Mutating a nanobody against an antibiotic biosynthesis monooxygenase

The target was an antibiotic biosynthesis monooxygenase from Burkholderiales.

Target sequence: MQALVVEFRIYAPHIDAFAKAIVENARASREGEPGCRQFDVCRDPSDPSVFFLYELYDDEAAVQAHLQSPHFLQMNAATEDWVSAKTVWRRERIAP

Starting nanobody, numbered sequentially along the chain: EVQLVESGGGLVQAGGSLRLSCVASGIDISDDYMAWYRQPPGNERDWVATIDGSSIYYADSVKGRFTVSRDNAKNTLYLQMNSLEPEDTATYYCWDYNHNIWGQGTLVTVSS

Co-folded model of the target and the binder:
């Protein structure tokens, strides 16, 4: 299984709106993407501007189905000006 | 100004080769999650290949024919395309996930 590990840093005025948008994207991914196995949205308990995502997909085709999905594209477009930094790592999950 | 600029597209006969470049300005693409996509005429944008740090992934349709590389010193992502086929005809785009930036695209036409 393929993991996307994403960290966002959000400009302060937009934190609540971002949280709502990313939670909806997570829900749409879990419900609408057959290859999305898990999508966790976490916050840094010491810094409300920092979000951490753990996303789990069956394979590369499933990762691409997510990155090209209407809900991802809509979330990404709606939030891009709110994001001060974004990092992403791709990992193979070898065990639960 | 932050941008990605693709180049190296053109007309080539089937079996030929092209090398596409994606030059970044205003951002450092080292270690970024970046990808090549292509949009055939009249069709949806298809994923071609991804680079994440040193890990590289390819769509099945291009595996063994296309190679991605990144030159951090030149802040440039490359797509080496060999054994080109008419179905490879498309506008090719590079994307940086970390900065959410697309290039303008470069047209590749493969004639039979």
């Amino acid at each position: 299984m393929q993991a996307l590990v994403v960290e966002f840093r959000i400009y302060a005025p937009h934190i609540d709106a971002f949280a709502k948008a990313i939670v909806e994207n997570a829900r749409a991914s879990r419900e609408g993407e057959p290859g999305c196995r898990q999508f966790d949205v976490c916050r840094d308990p010491s810094d409300p501007s920092v979000f951490f995502l753990y996303e789990l997909y069956d394979d590369e085709a499933a990762v691409q189905a997510h990155l090209q999905s209407p809900h991802f594209l809509q979330m990404n477009a709606a939030t891009e000006d709110w994001v001060s930094a974004k990092t992403v790592w791709r990992r193979e999950r070898i065990a639960p | 100004e932050v941008q990605l600029v693709e180049s190296g597209g053109g007309l080539v006969q089937a079996g030929g080769s092209l090398r596409l470049s994606c030059v970044a300005s205003g951002i450092d693409i080292s270690d970024d999650y970046m990808a090549w996509y292509r949009q055939p005429p009249g069709n949806e944008r298809d994923w071609v290949a991804t680079i994440d740090g040193s890990s590289i992934y390819y769509a099945d349709s291009v595996k063994g024919r296309f190679t991605v590389s990144r030159d951090n010193a030149k802040n440039t992502l490359y797509l080496q395309m060999n054994s080109l086929e008419p179905e490879d005809t498309a506008t090719y785009y590079c994307w940086d996930y970390n900065h959410n930036i697309w290039g303008q695209g470069t047209l590749v036409t493969v004639s039979s």

All structures and binding effects described here were computed, not measured.

Let's talk about D52Y, in the binder's CDR2. It was predicted to help binding a great deal. The aspartate had rested against W89 and R90 on a target strand and hydrogen bonded to the backbone of R90. Tyrosine kept both neighbors but bonded to target R91 instead. Elsewhere, binder Y33 gained hydrogen bonds to target E60, Q64 and R90, while binder W95 left target F72. A broad ring with a polar tip probably suited this stretch, covering bulky side chains while reaching farther along the strand. The D52Y variant became the parent sequence.

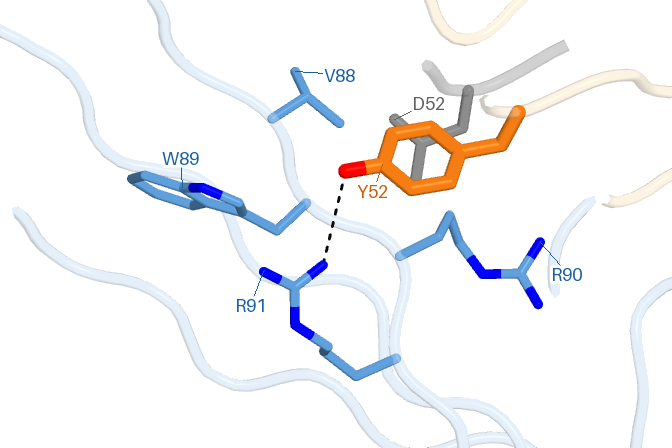
D52Y beside target V88, W89, R90 and R91, with the old side chain in gray, the new one in orange and target residues in blue. Throughout, dashed lines are the polar contacts of just the one model drawn; the text goes by what most predictions agree on, which may be fewer bonds.

When introduced into the binder's CDR3, Y97G severely impaired predicted binding. The tyrosine had sat among target L4, L67, F72, K86 and V88, where helix and strands meet, with its backbone hydrogen bonded to K86. With glycine, the complex could not be modelled reliably. Removing the side chain presumably left this largely hydrophobic patch unfilled and made the loop more flexible.

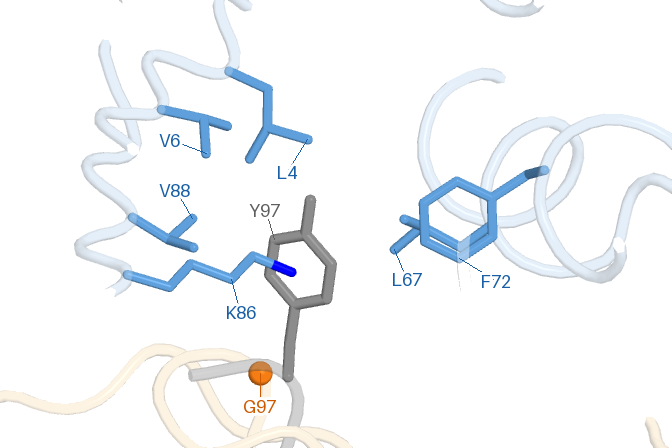
Y97G with target L4, V6, L67, F72, K86 and V88.

Once Y52Q was introduced, the modelled interaction weakened sharply. Glutamine still touched target W89 and bonded to the backbone at V88 and R90, but gave up tyrosine's packing against R90 and its bond to R91. Binder Y33 lost its hydrogen bonds too, though it picked up target L67, and binder N98 reached the backbone of target K86. New backbone bonds were apparently a poor substitute for the ring.

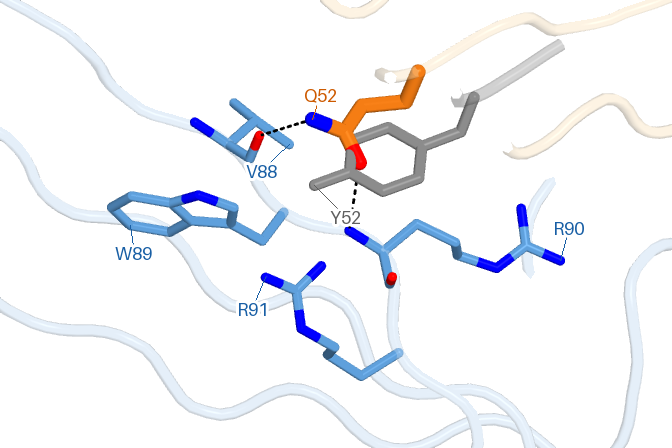
Y52Q with target V88, W89, R90 and R91.

Against the parent sequence, N100S in CDR3 likely lost on predicted binding. Asparagine had hydrogen bonded to both N76 and E80 on a helical part of the target, whereas serine held only N76. An amide can donate and accept bonds through separate atoms, and the shorter hydroxyl side chain seemed unable to span the pair.

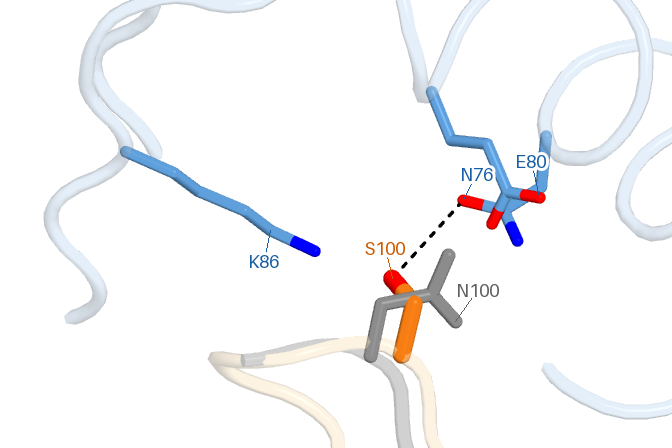
N100S with target N76, E80 and K86.

For Y33V, in CDR1, the computed verdict was strongly unfavorable. Tyrosine had lain against target L4, E60, V88 and R90 and hydrogen bonded to E60, Q64 and R90. Valine only grazed L67 and R90, and the nanobody shifted. Binder D31 gained a salt bridge and a backbone bond to target R90, and binder W47 met target Q68, but framework residue Y37 lost its hold on target Q64 and Q68. Valine was probably too small to keep the binder seated between helix and strands.

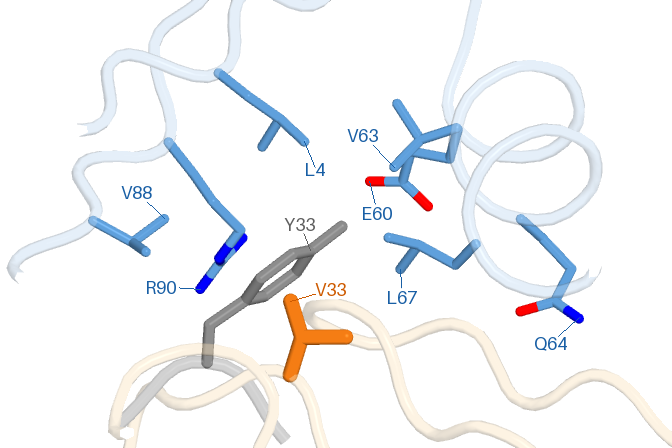
Y33V with target L4, E60, Q64, L67, V88 and R90.

With Y33I, interaction with the target was predicted to be disfavored, though less severely. Of the tyrosine's partners, isoleucine kept only target R90. The binder moved again, and its Y37 came away from target Q64 and Q68, despite new contacts from binder D31, W47 and T50. This suggested that a branched hydrophobic side chain could not supply the reach and flat face of a ring.

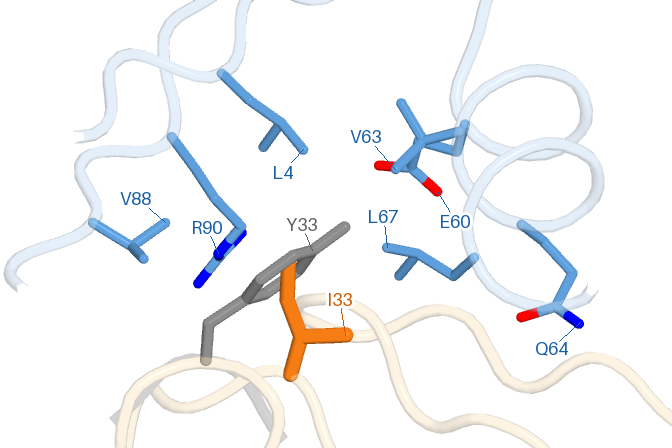
Y33I with target L4, E60, Q64, L67, V88 and R90.

Next came N100L, which was predicted to hurt binding badly. Leucine leaned on target N76 but made none of asparagine's hydrogen bonds to N76 and E80, and binder Y33 slipped off target R90. Leucine is close to asparagine in size and shape, so the missing polarity was the likely problem.

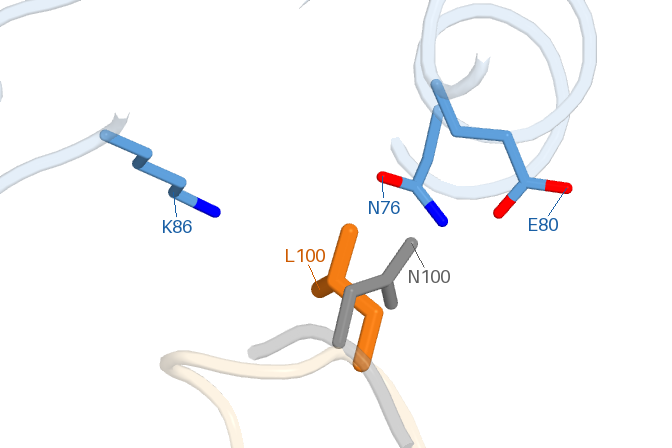
N100L with target N76, E80 and K86.

Placed in the parent sequence, Y97L impaired modelled binding. Leucine preserved the backbone bond to target K86 and the packing against L67 and V88, but not the packing against L4, F72 or K86. Binder Y33 and W95 picked up target L67 and F72, respectively, while Y33 lost its links to target V88 and R90 and binder Y37 lost its bond to target Q68. Leucine appeared to fill the patch only partly, faring better than glycine but short of tyrosine.

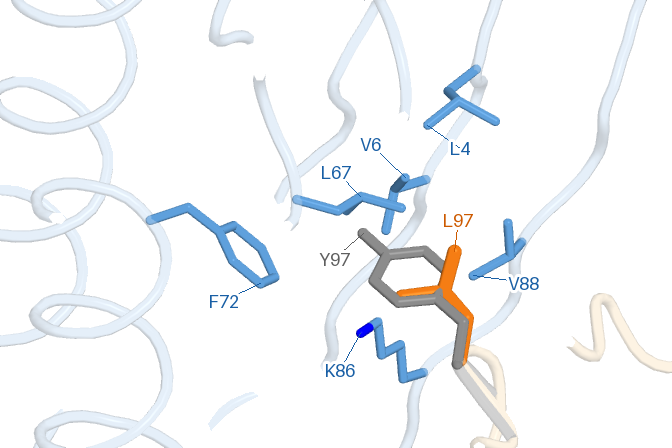
Y97L with target L4, V6, L67, F72, K86 and V88.

Once Y33F was introduced, the predicted interaction strengthened. Without the hydroxyl, the hydrogen bonds to target E60, Q64 and R90 disappeared, but the ring stayed against L4, V88 and R90 and traded E60 for L67. Binder Y52 gained a bond to the backbone of target R90 and binder W95 returned to target F72, while binder Y37 lost its bond to target Q68 and binder W47 left target A61. Taken with valine and isoleucine, this suggested that the ring was what mattered, and that a fully nonpolar one sat better among these leucines and valine. The parent sequence now carried Y33F along with D52Y.

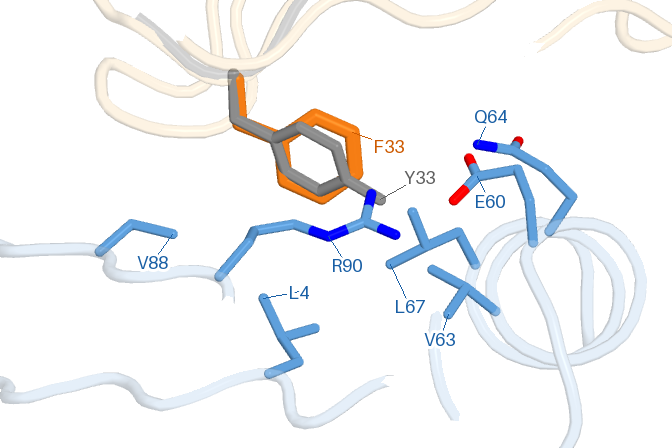
Y33F with target L4, E60, Q64, L67, V88 and R90.

Compared with this new parent sequence, Y97S lost heavily on predicted binding. The tyrosine had by now added target V6 to its neighbors L4, L67, F72, K86 and V88. Serine yielded no dependable binding arrangement. As with glycine, a tiny residue presumably left the hydrophobic surface uncovered, and a hydroxyl alone was no replacement.

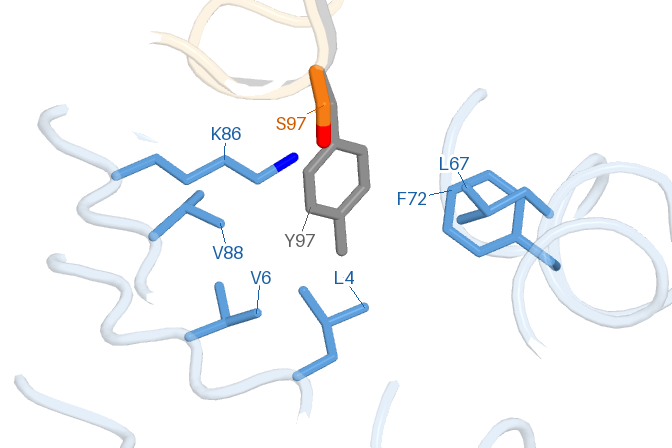
Y97S laid onto the earlier design's pose, with target L4, V6, L67, F72, K86 and V88.

For Y97F, the computed verdict was about neutral. Phenylalanine reproduced all of tyrosine's packing and its backbone bond to target K86, and the backbone of binder R45 gained a bond to target Q68. The ring therefore seemed to do the work at position 97, with the hydroxyl dispensable. With no clear gain, the parent sequence kept Y97.

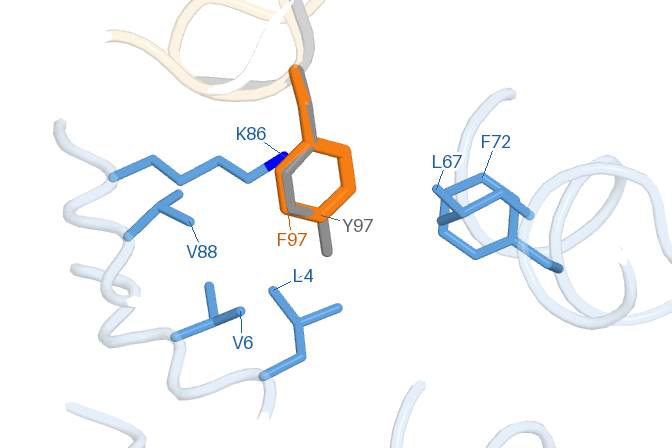
Y97F with target L4, V6, L67, F72, K86 and V88.

Under N100L, now tried alongside F33, the modelled interaction was strongly disfavored. Asparagine had still bridged target N76 and E80, and with leucine the binder could not be placed with any certainty. This agreed with the earlier leucine trial and again pointed to a need for hydrogen bonding here.

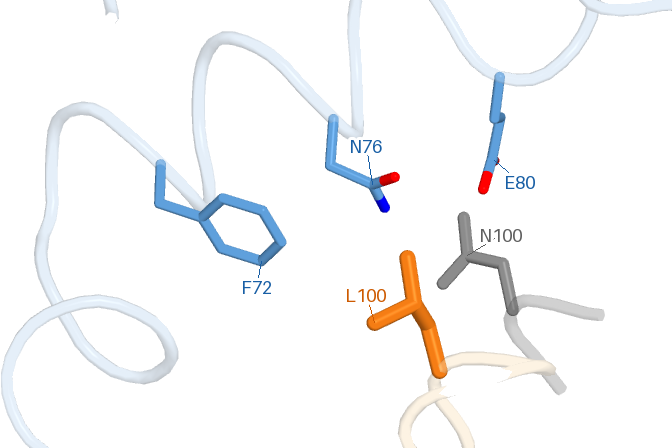
N100L with target F72, N76 and E80.

Then there was Y52I, predicted to hurt binding considerably. Isoleucine lay against target V88, W89 and R90, but could not make tyrosine's bonds to R91 and the R90 backbone. Binder Y57 moved onto target R90, while binder F33, Y37 and T50 lost packing against target R90, Q64 and E60, respectively. Hydrophobic contact alone was apparently not enough on this strand.

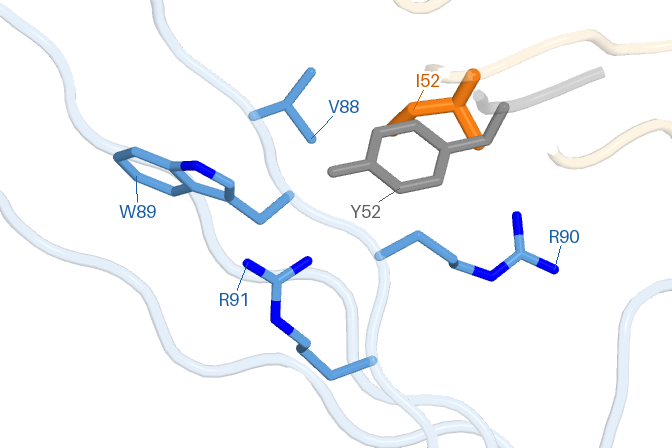
Y52I with target V88, W89, R90 and R91.

When introduced into CDR2, Y57H impaired predicted binding. Tyrosine had rested on target E60 and hydrogen bonded to target Q2. Histidine kept E60 but lost Q2, and binder Y37 stopped packing against target Q64. Histidine can form hydrogen bonds, but it probably lacked the length for this one.

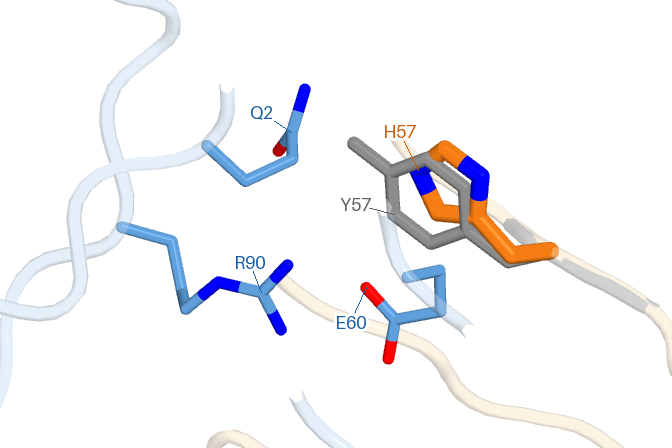
Y57H with target Q2, E60 and R90.

Once T50L was made in CDR2, the computed interaction weakened greatly. Threonine had nestled against target E60 and hydrogen bonded to both E60 and Q64, along one face of a helix. The leucine variant gave no trustworthy complex. It removed a hydroxyl and added bulk beside polar residues, and either change could have been responsible.

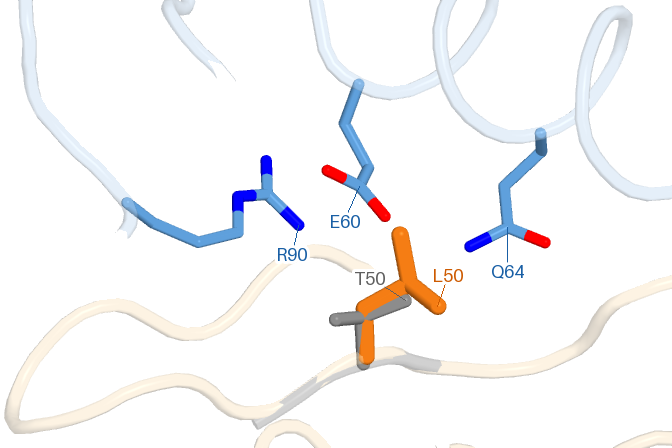
T50L laid onto the earlier design's pose, with target E60, Q64 and R90.

Against the parent sequence, W95L in CDR3 lost by a wide margin on predicted binding. Tryptophan had covered target L67 and F72, whereas leucine made no lasting contact with the target. Binder Y97 also lost target V6, and binder Y37 no longer packed against target Q64. The large indole probably closed a gap that leucine could not, and may have supported its neighbors too.

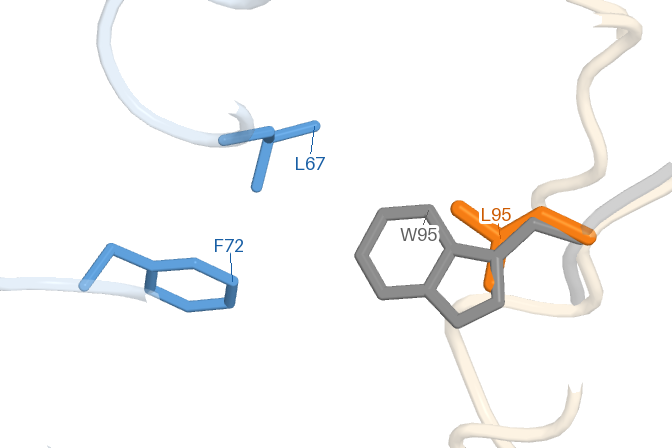
W95L with target L67 and F72.

Looking at N100T, the modelled verdict was strongly unfavorable. Threonine hydrogen bonded to target K86 in place of N76 and E80, and binder Y37 lost packing against target Q64. Together with serine and leucine, this suggested that polarity was not sufficient, and that the position needed the geometry to engage N76 and E80 together.

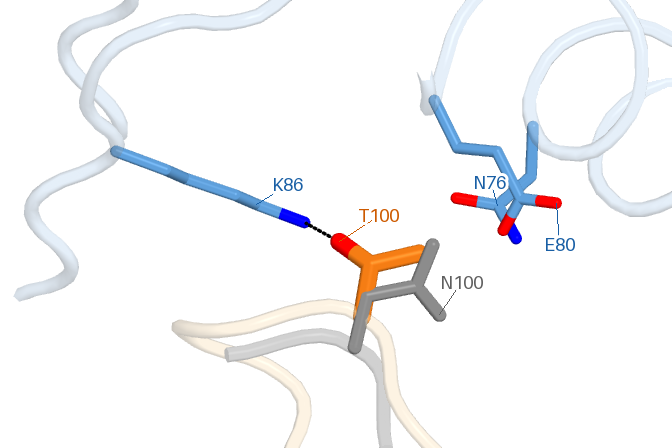
N100T with target N76, E80 and K86.

With Y52N, binding was expected to be heavily disfavored. Asparagine touched only target R90, losing W89 and the bonds to R91 and the R90 backbone. Binder Y57 gained target R90, but binder Y37, T50 and Y97 lost packing against target Q64, E60 and L4, respectively. Like aspartate, glutamine and isoleucine, asparagine did not bond to R91, and it seemed to lack tyrosine's combination of surface and reach.

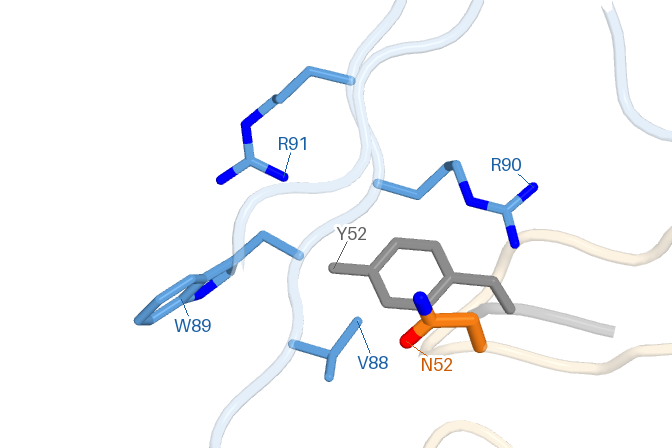
Y52N with target V88, W89, R90 and R91.

The best design overall carried D52Y and Y33F. It was predicted to bind far better than the starting nanobody, with a confidently modelled interface.

Its sequence: EVQLVESGGGLVQAGGSLRLSCVASGIDISDDFMAWYRQPPGNERDWVATIYGSSIYYADSVKGRFTVSRDNAKNTLYLQMNSLEPEDTATYYCWDYNHNIWGQGTLVTVSS

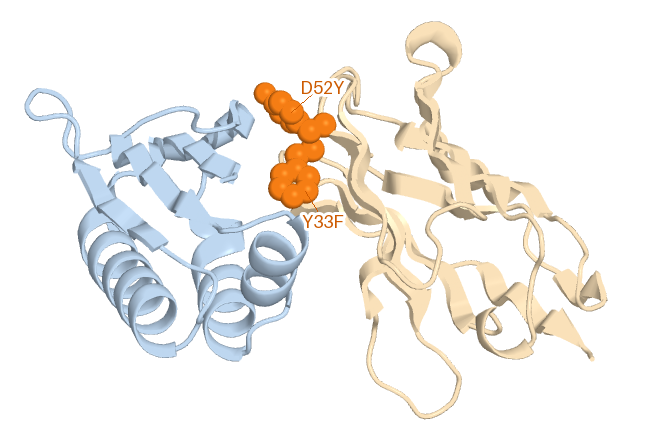
The whole final complex, with the target in pale blue, the binder in pale orange and the side chains that differ from the start as orange spheres.

For this target, the predictions favored aromatic side chains over the hydrophobic surface formed by L4, V6, L67, F72 and V88. That meant phenylalanine ahead of tyrosine at binder position 33, tryptophan at 95, and either tyrosine or phenylalanine at 97. Smaller replacements fared worse at each of these positions, even when hydrophobic.

At the more polar parts of the site, the predictions favored side chains that reached particular partners: tyrosine at binder position 52 for target W89, R90 and R91, tyrosine at 57 for Q2 and E60, threonine at 50 for E60 and Q64, and asparagine at 100 for N76 and E80. Binder framework residues Y37 and W47 also lay against the target helix around Q64, though neither was mutated. The changes to avoid, by these predictions, were giving up the rings, putting leucine at 50 or 100, and swapping in a polar residue that could not reach the same partners.